Student: What is the target, and where does the binder sit?

Tutor: It is a bacterial acetyltransferase, possibly just one domain, and the site is mostly loops with a little helix. All structures and binding effects here are computed predictions, not measurements.

Student: The target sequence is: MFLRNVSNGDLAQVLKQGELTDPNSTSVTVRYHAGEEAGDPVSVEKSGLVFPSGEALPKCWLDAHYRVSF

The starting design, a 76-residue minibinder, is: MRRVLRKLLNKIEKNAGLPEPEQEKEFVKIALKEVEGFSKKEKDEIMRLLRKEAEISDIPRAIHHMIHIIWELKNR

Predicted structure:
């Protein structure tokens, strides 16, 4: 899965999807693909990431108090 | 399962432009109507298929919103 860093437009490959979808994790482990070589794993704040389309990440990945009413 | 997936994707697309509070109300209605009666295994499968669709979609945020609603329905 790839996300985009909003500050520089670089693509980030998500290495730990459990961190991405868990709202109690403010960060996610990624590998940047800036040019031909993939970078080393780094931890990045989810608030600085979007989908490659530019869409924001869903609130349920970011807000630990998010609840759905049925 | 393919028919339900197509129906969900169509309804997700129809509502993808709504503000998130209104989108949630619509998605809750859809999930209760189409998915609530599924077994836990079937809910897991439709979520897996939706995650796969989200990877190639122009509306990944809306699809992941629905996935979370189904997950909460499974675990309530």
């Amino acid at each position: 899965m790839f996300l985009r860093n909003v500050s520089n437009g670089d693509l980030a490959q998500v290495l730990k999807q459990g961190e991405l979808t868990d709202p109690n994790s403010t960060s996610v482990t990624v590998r940047y693909h800036a040019g031909e070589e993939a970078g080393d794993p780094v931890s990045v704040e989810k608030s600085g990431l979007v989908f490659p389309s530019g869409e924001a990440l869903p609130k349920c990945w970011l807000d630990a108090h998010y609840r759905v009413s049925f | 399962m393919r028919r339900v997936l197509r129906k969900l994707l169509n309804k997700i697309e129809k509502n993808a432009g709504l503000p998130e509070p209104e989108q949630e109300k619509e998605f809750v209605k859809i999930a209760l109507k189409e998915v609530e009666g599924f077994s836990k295994k079937e809910k897991d499968e439709i979520m897996r298929l939706l995650r796969k669709e989200a990877e190639i979609s122009d509306i990944p945020r809306a699809i992941h919103h629905m996935i979370h609603i189904i997950w909460e329905l499974k675990n309530r």

Which residues meet?

Tutor: Binder helices 2 and 4 face target F51, the stretch from E55 to W61, and the loop from Y66 to F70. Each candidate is compared with the current lead, initially this design.

Student: Binder I59, in a loop, only grazes target E55. Which way, if any, would I59Y move binding?

Tutor: Predicted binding stays about level. Tyrosine also just brushes E55, so its ring seems to add little. The current lead stands.

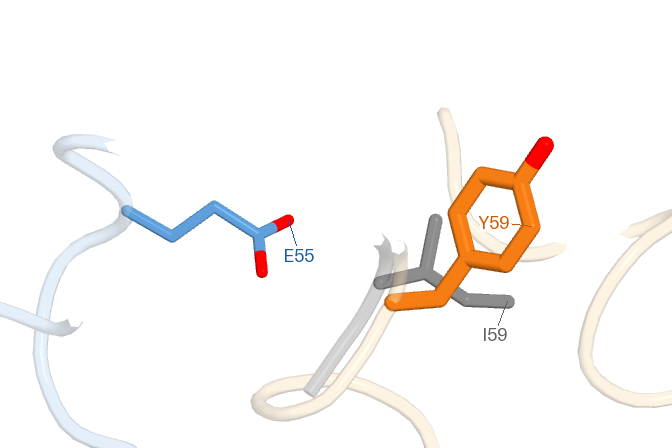
I59Y beside target E55, with the old side chain gray, the new one orange and target residues blue. Dashes in these pictures mark polar contacts in a single prediction; some don't hold up in repeat predictions, and the text doesn't count them.

Student: Binder R61, in helix 4, lies against target F51, E55, A56, L57 and P58, with a backbone hydrogen bond to E55. Does R61E favour or disfavour binding?

Tutor: The prediction strongly disfavours it, and no reliable pose emerges. Glutamate is shorter and brings negative charge toward target E55, a likely double handicap.

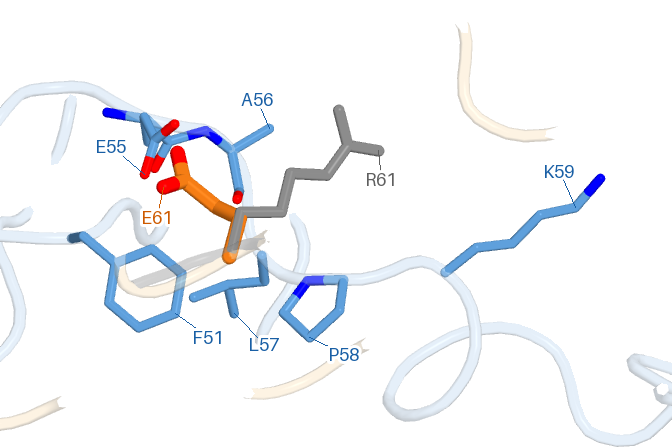
R61E overlaid on the earlier pose, with target F51 and E55 through K59.

Student: Binder E72, in helix 4, rests on target V68 and F70. Is E72I a help, a hindrance or neither?

Tutor: A predicted hindrance, with the binder's placement uncertain. Those neighbours are hydrophobic, but a short, branched side chain may suit this spot less than a long, flexible one.

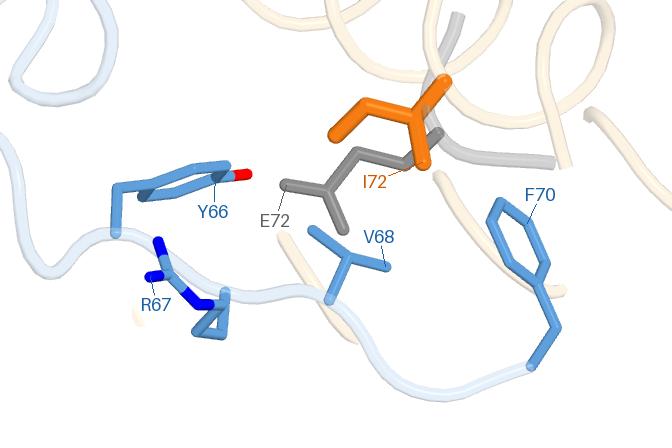
E72I with target Y66, R67, V68 and F70.

Student: Take D58E, I63F and E72R together. Binder loop residue D58 skims target E55, I63 in helix 4 has no steady target contact, and E72 meets V68 and F70. Is this the better binder?

Tutor: No, it is predicted far worse, without a dependable pose. This candidate alone cannot show which replacement is responsible.

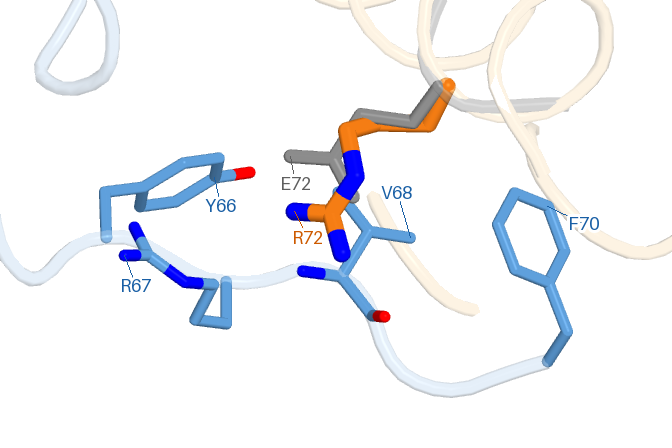
E72R overlaid on the earlier pose, with target Y66, R67, V68 and F70.

Student: Binder E24, in helix 2, hydrogen-bonds to target Y66. Can I order E24R without worrying about losing binding?

Tutor: No, predicted binding drops sharply and the pose is unresolved. Arginine probably cannot accept that hydrogen bond as a carboxylate can, and it puts positive charge near target K59 and R67.

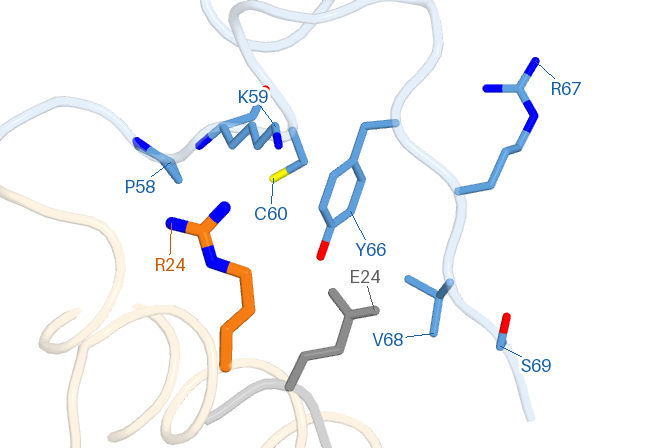
E24R overlaid on the earlier pose, with target P58 through C60 and Y66 through S69.

Student: Binder E20, also in helix 2, leans on target K59. Where would E20I take binding?

Tutor: Far downward in the prediction, with no settled placement. Isoleucine likely forfeits a favourable pairing of acid and lysine.

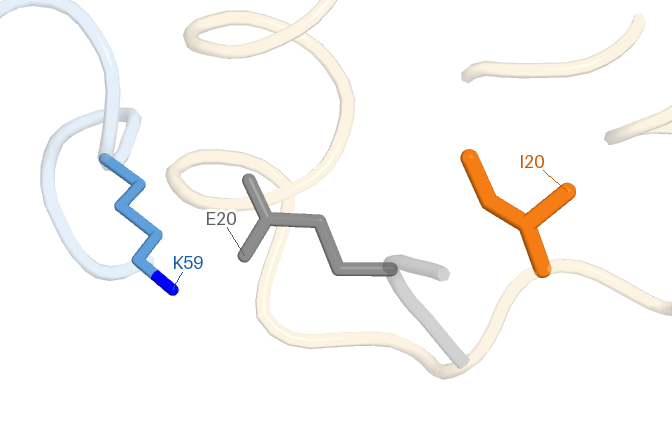
E20I overlaid on the earlier pose, with target K59.

Student: Comment on V28T, P60H and R61M together. Binder V28, in helix 2, touches target F70; P60, in helix 4, touches F51; and R61 covers F51 and E55 through P58.

Tutor: They heavily disfavour predicted binding, leaving no credible pose. Polarity beside F70, a reshaped F51 contact or the lost positive charge could each contribute.

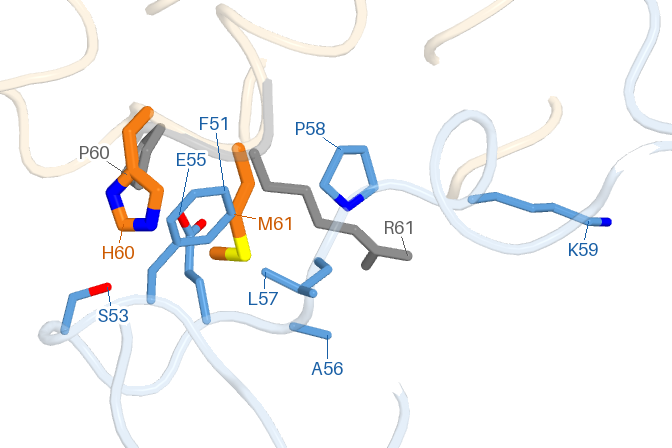
R61M and P60H overlaid on the earlier pose, with target F51, S53 and E55 through K59.

Student: What is your verdict on L32P, E55A and P60A? Binder L32, in helix 2, meets target F70, the binder's own E55 in helix 3 has no steady contact, and P60 meets F51.

Tutor: A large predicted hindrance, with the docking in doubt. Proline can disrupt the middle of a helix, though its effect isn't separated from the others here.

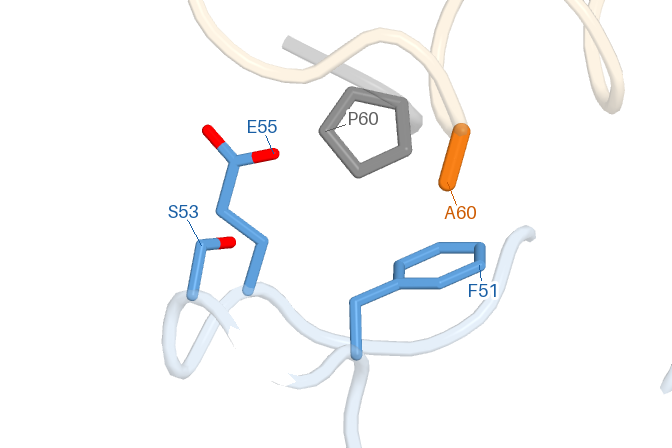
P60A with target F51, S53 and E55.

Student: Back to binder R61, spread across target F51 and E55 through P58. Is R61N the better binder?

Tutor: No, predicted worse, and its pose is uncertain. Asparagine avoids glutamate's negative charge but still falls short, suggesting that arginine's reach, positive charge or both matter.

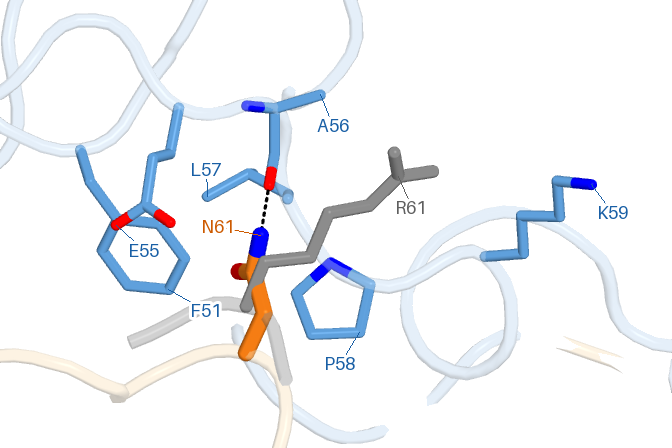
R61N with target F51 and E55 through K59.

Student: Can I order I46L, I59Y and E72R together without losing binding? Binder I46, in helix 3, has no steady contact, I59 grazes target E55, and E72 rests on V68 and F70.

Tutor: Yes, binding is predicted to improve, and this becomes the current lead. Binder R72 keeps both contacts and hydrogen-bonds to the backbone of target Y66, while L46 and Y59 add no new ones. Binder H64 gains target M1, and I69 loses V68.

The new hydrogen bond is a plausible reason, since I59Y alone changed little. However, I46L came along too, and E72R also appeared in a much poorer combination, so the credit is uncertain.

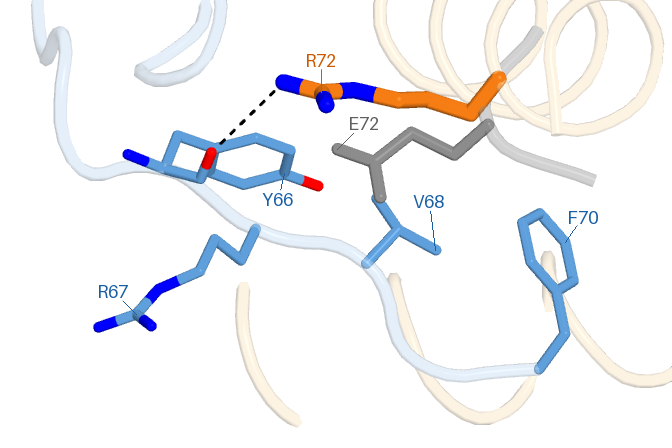
E72R with target Y66, R67, V68 and F70.

Student: Binder E24 bonds to and rests on target Y66. In helix 4, H64 touches M1, F51 and W61, and H68 touches C60 and Y66. Which way would E24Y, H64Y and H68F move binding?

Tutor: Steeply downward, by prediction, with no trustworthy pose. The larger rings may crowd the interface while removing useful polar groups, but their effects cannot be separated.

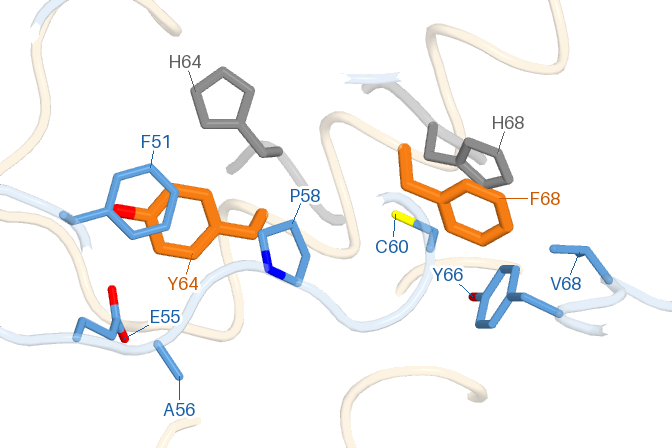
H64Y and H68F overlaid on the earlier pose, with target F51, E55, A56, P58, C60, Y66 and V68.

Student: Binder I63 makes no steady target contact. Does I63F by itself favour or disfavour binding?

Tutor: It favours predicted binding and joins the current lead. F63 makes no steady contact either, but binder E24 and I69 gain target V68, while H64 loses M1. Perhaps the ring adjusts the binder's internal packing. With I63F and E72R both in the current lead, D58E looks suspect in their earlier combination, though the backgrounds differ.

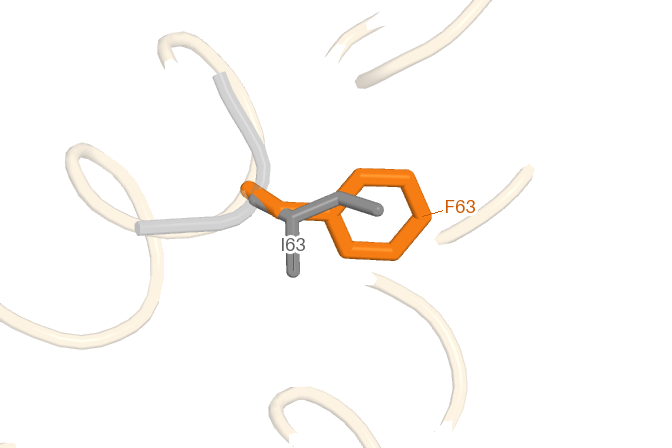
I63F, with no target residue close enough to draw.

Student: Binder P60 sits against target F51. Is P60A alone a help or a hindrance, or neither?

Tutor: A major hindrance in the prediction, and no firm pose remains. Proline probably both fits against the aromatic ring and sets the shape of helix 4's start. That could also explain the poor combinations that replaced it.

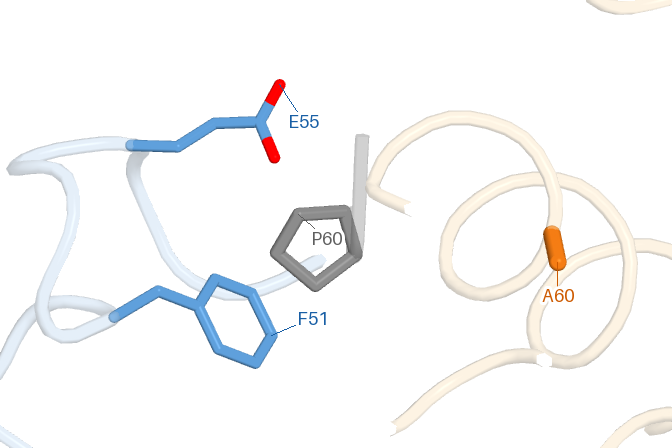
P60A overlaid on the earlier pose, with target F51 and E55.

Student: Binder E20 now hydrogen-bonds to target K59's backbone. E24 bonds to Y66 and S69's backbone and touches V68, while terminal R76 rests on F70. Is the candidate with E20Q, E24T and R76E better?

Tutor: No, predicted far worse, without a convincing placement. Glutamine and threonine can still hydrogen-bond, so the acids' charge or E24's reach may matter, but R76E could also be responsible.

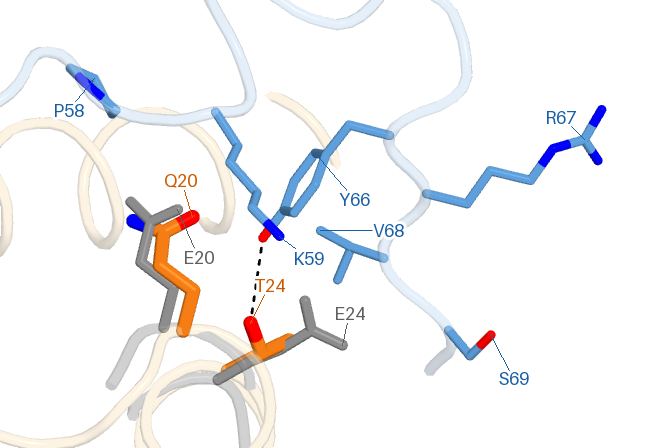
E24T and E20Q with target P58, K59 and Y66 through S69.

Student: Can I order R76W, replacing only that arginine on target F70, without worrying about binding?

Tutor: No, expect a large drop. Tryptophan finds no steady contact, and the interface shifts. Binder P60, H64 and H65 gain target E55, M1 and P58 respectively, but E20 loses its K59 bond, E24 loses V68 and L32 loses F70. A flexible arginine may lie along F70 in a way the rigid ring cannot.

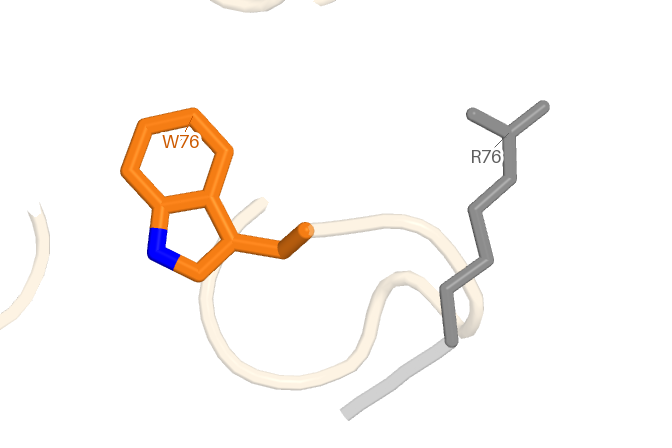
R76W, with the old binder overlaid on the new pose and no target residue close enough to draw.

Student: Binder E24 meets target Y66, V68 and S69; R61 now meets E55, L57 and P58; and H64 meets F51 and W61. In what direction would E24T, R61W and H64Y move binding?

Tutor: Well downward in the model, with the pose undetermined. Losing either charge or adding bulk near F51 might be the cause; none is isolated.

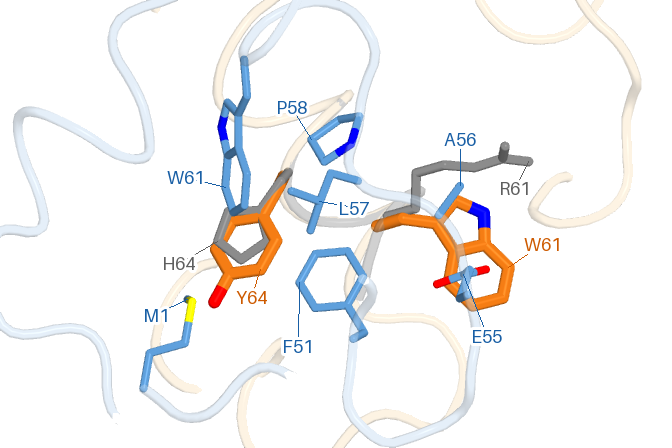
R61W and H64Y overlaid on the earlier pose, with target M1, F51, E55 through P58 and W61.

Student: Binder P21, in helix 2, has no steady target contact. Comment on P21E.

Tutor: It favours predicted binding and is carried into the current lead. E21 makes no steady contact, and binder E24 loses target V68, so contacts don't explain the gain. Glutamate might steady the helix or add distant attraction to target K59.

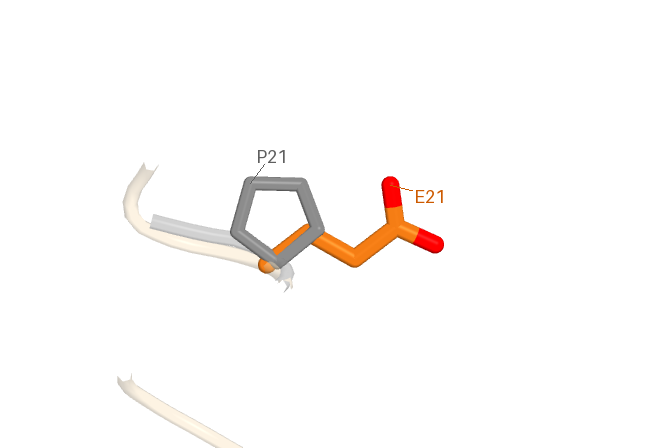
P21E, with no target residue close enough to draw.

Student: Binder L32 lies against target F70. What is your verdict on L32A?

Tutor: A predicted hindrance. Alanine loses that contact, probably because it is too short to reach the ring.

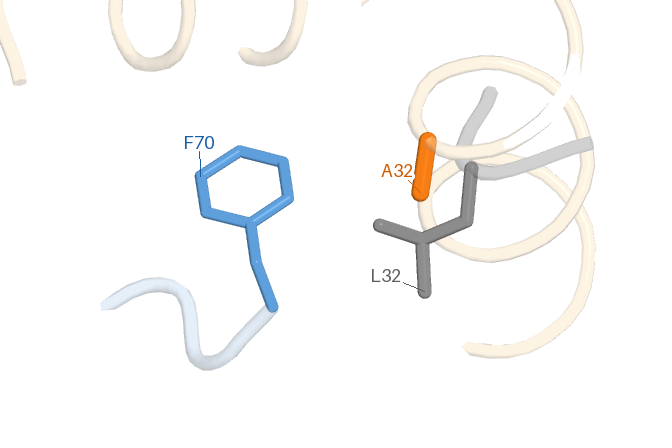
L32A with target F70.

Student: Binder E24 both hydrogen-bonds to and rests on target Y66. Is E24L the better binder?

Tutor: No, predicted far worse. Leucine still touches Y66 but cannot bond to it. Binder R72 gains a bond to target V68's backbone, yet E20 loses its K59 bond, H65 its Y66 bond and R61 its L57 contact. The carboxylate seems to anchor a polar network that packing alone cannot sustain.

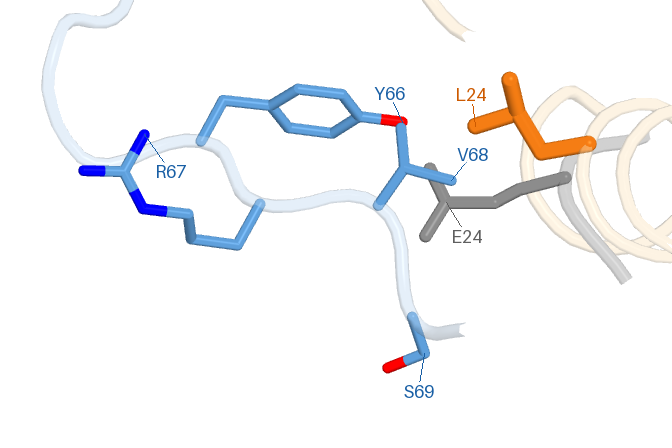
E24L with target Y66, R67, V68 and S69.

Student: Which design comes out best overall?

Tutor: The one carrying P21E, I46L, I59Y, I63F and E72R. It is predicted to bind far better than the start, with a confidently modelled interface.

Its sequence is: MRRVLRKLLNKIEKNAGLPEEEQEKEFVKIALKEVEGFSKKEKDELMRLLRKEAEISDYPRAFHHMIHIIWRLKNR

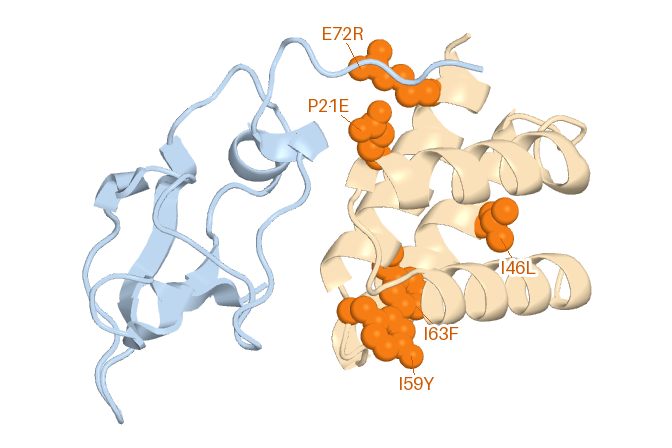
The final complex, with the target pale blue, the binder pale orange and side chains that differ from the start as orange spheres.

Student: So what does this target want from a binder?

Tutor: The predictions favour glutamates at binder positions 20 and 24, facing target K59 and Y66. They favour proline at 60 against F51, and arginine at 61 along E55, L57 and P58. Binder H64, H65 and H68 fill the middle, meeting F51, W61, C60 and Y66, though none was replaced alone.

Target F70 is covered by binder V28, L32, I69, R72, L73 and R76, so hydrophobic side chains and long, flexible ones appear to suit it. R72 also reaches Y66's backbone, despite the like charge of nearby target R67. Away from direct contact, the predictions favour phenylalanine at binder position 63 and glutamate at 21.

They argue against giving up the acids at 20 and 24 or the arginine at 61, trimming P60 or L32 to alanine, and placing isoleucine at 72 or tryptophan at 76. A nearby aromatic residue on the target is not enough reason to make a charged binder side chain hydrophobic.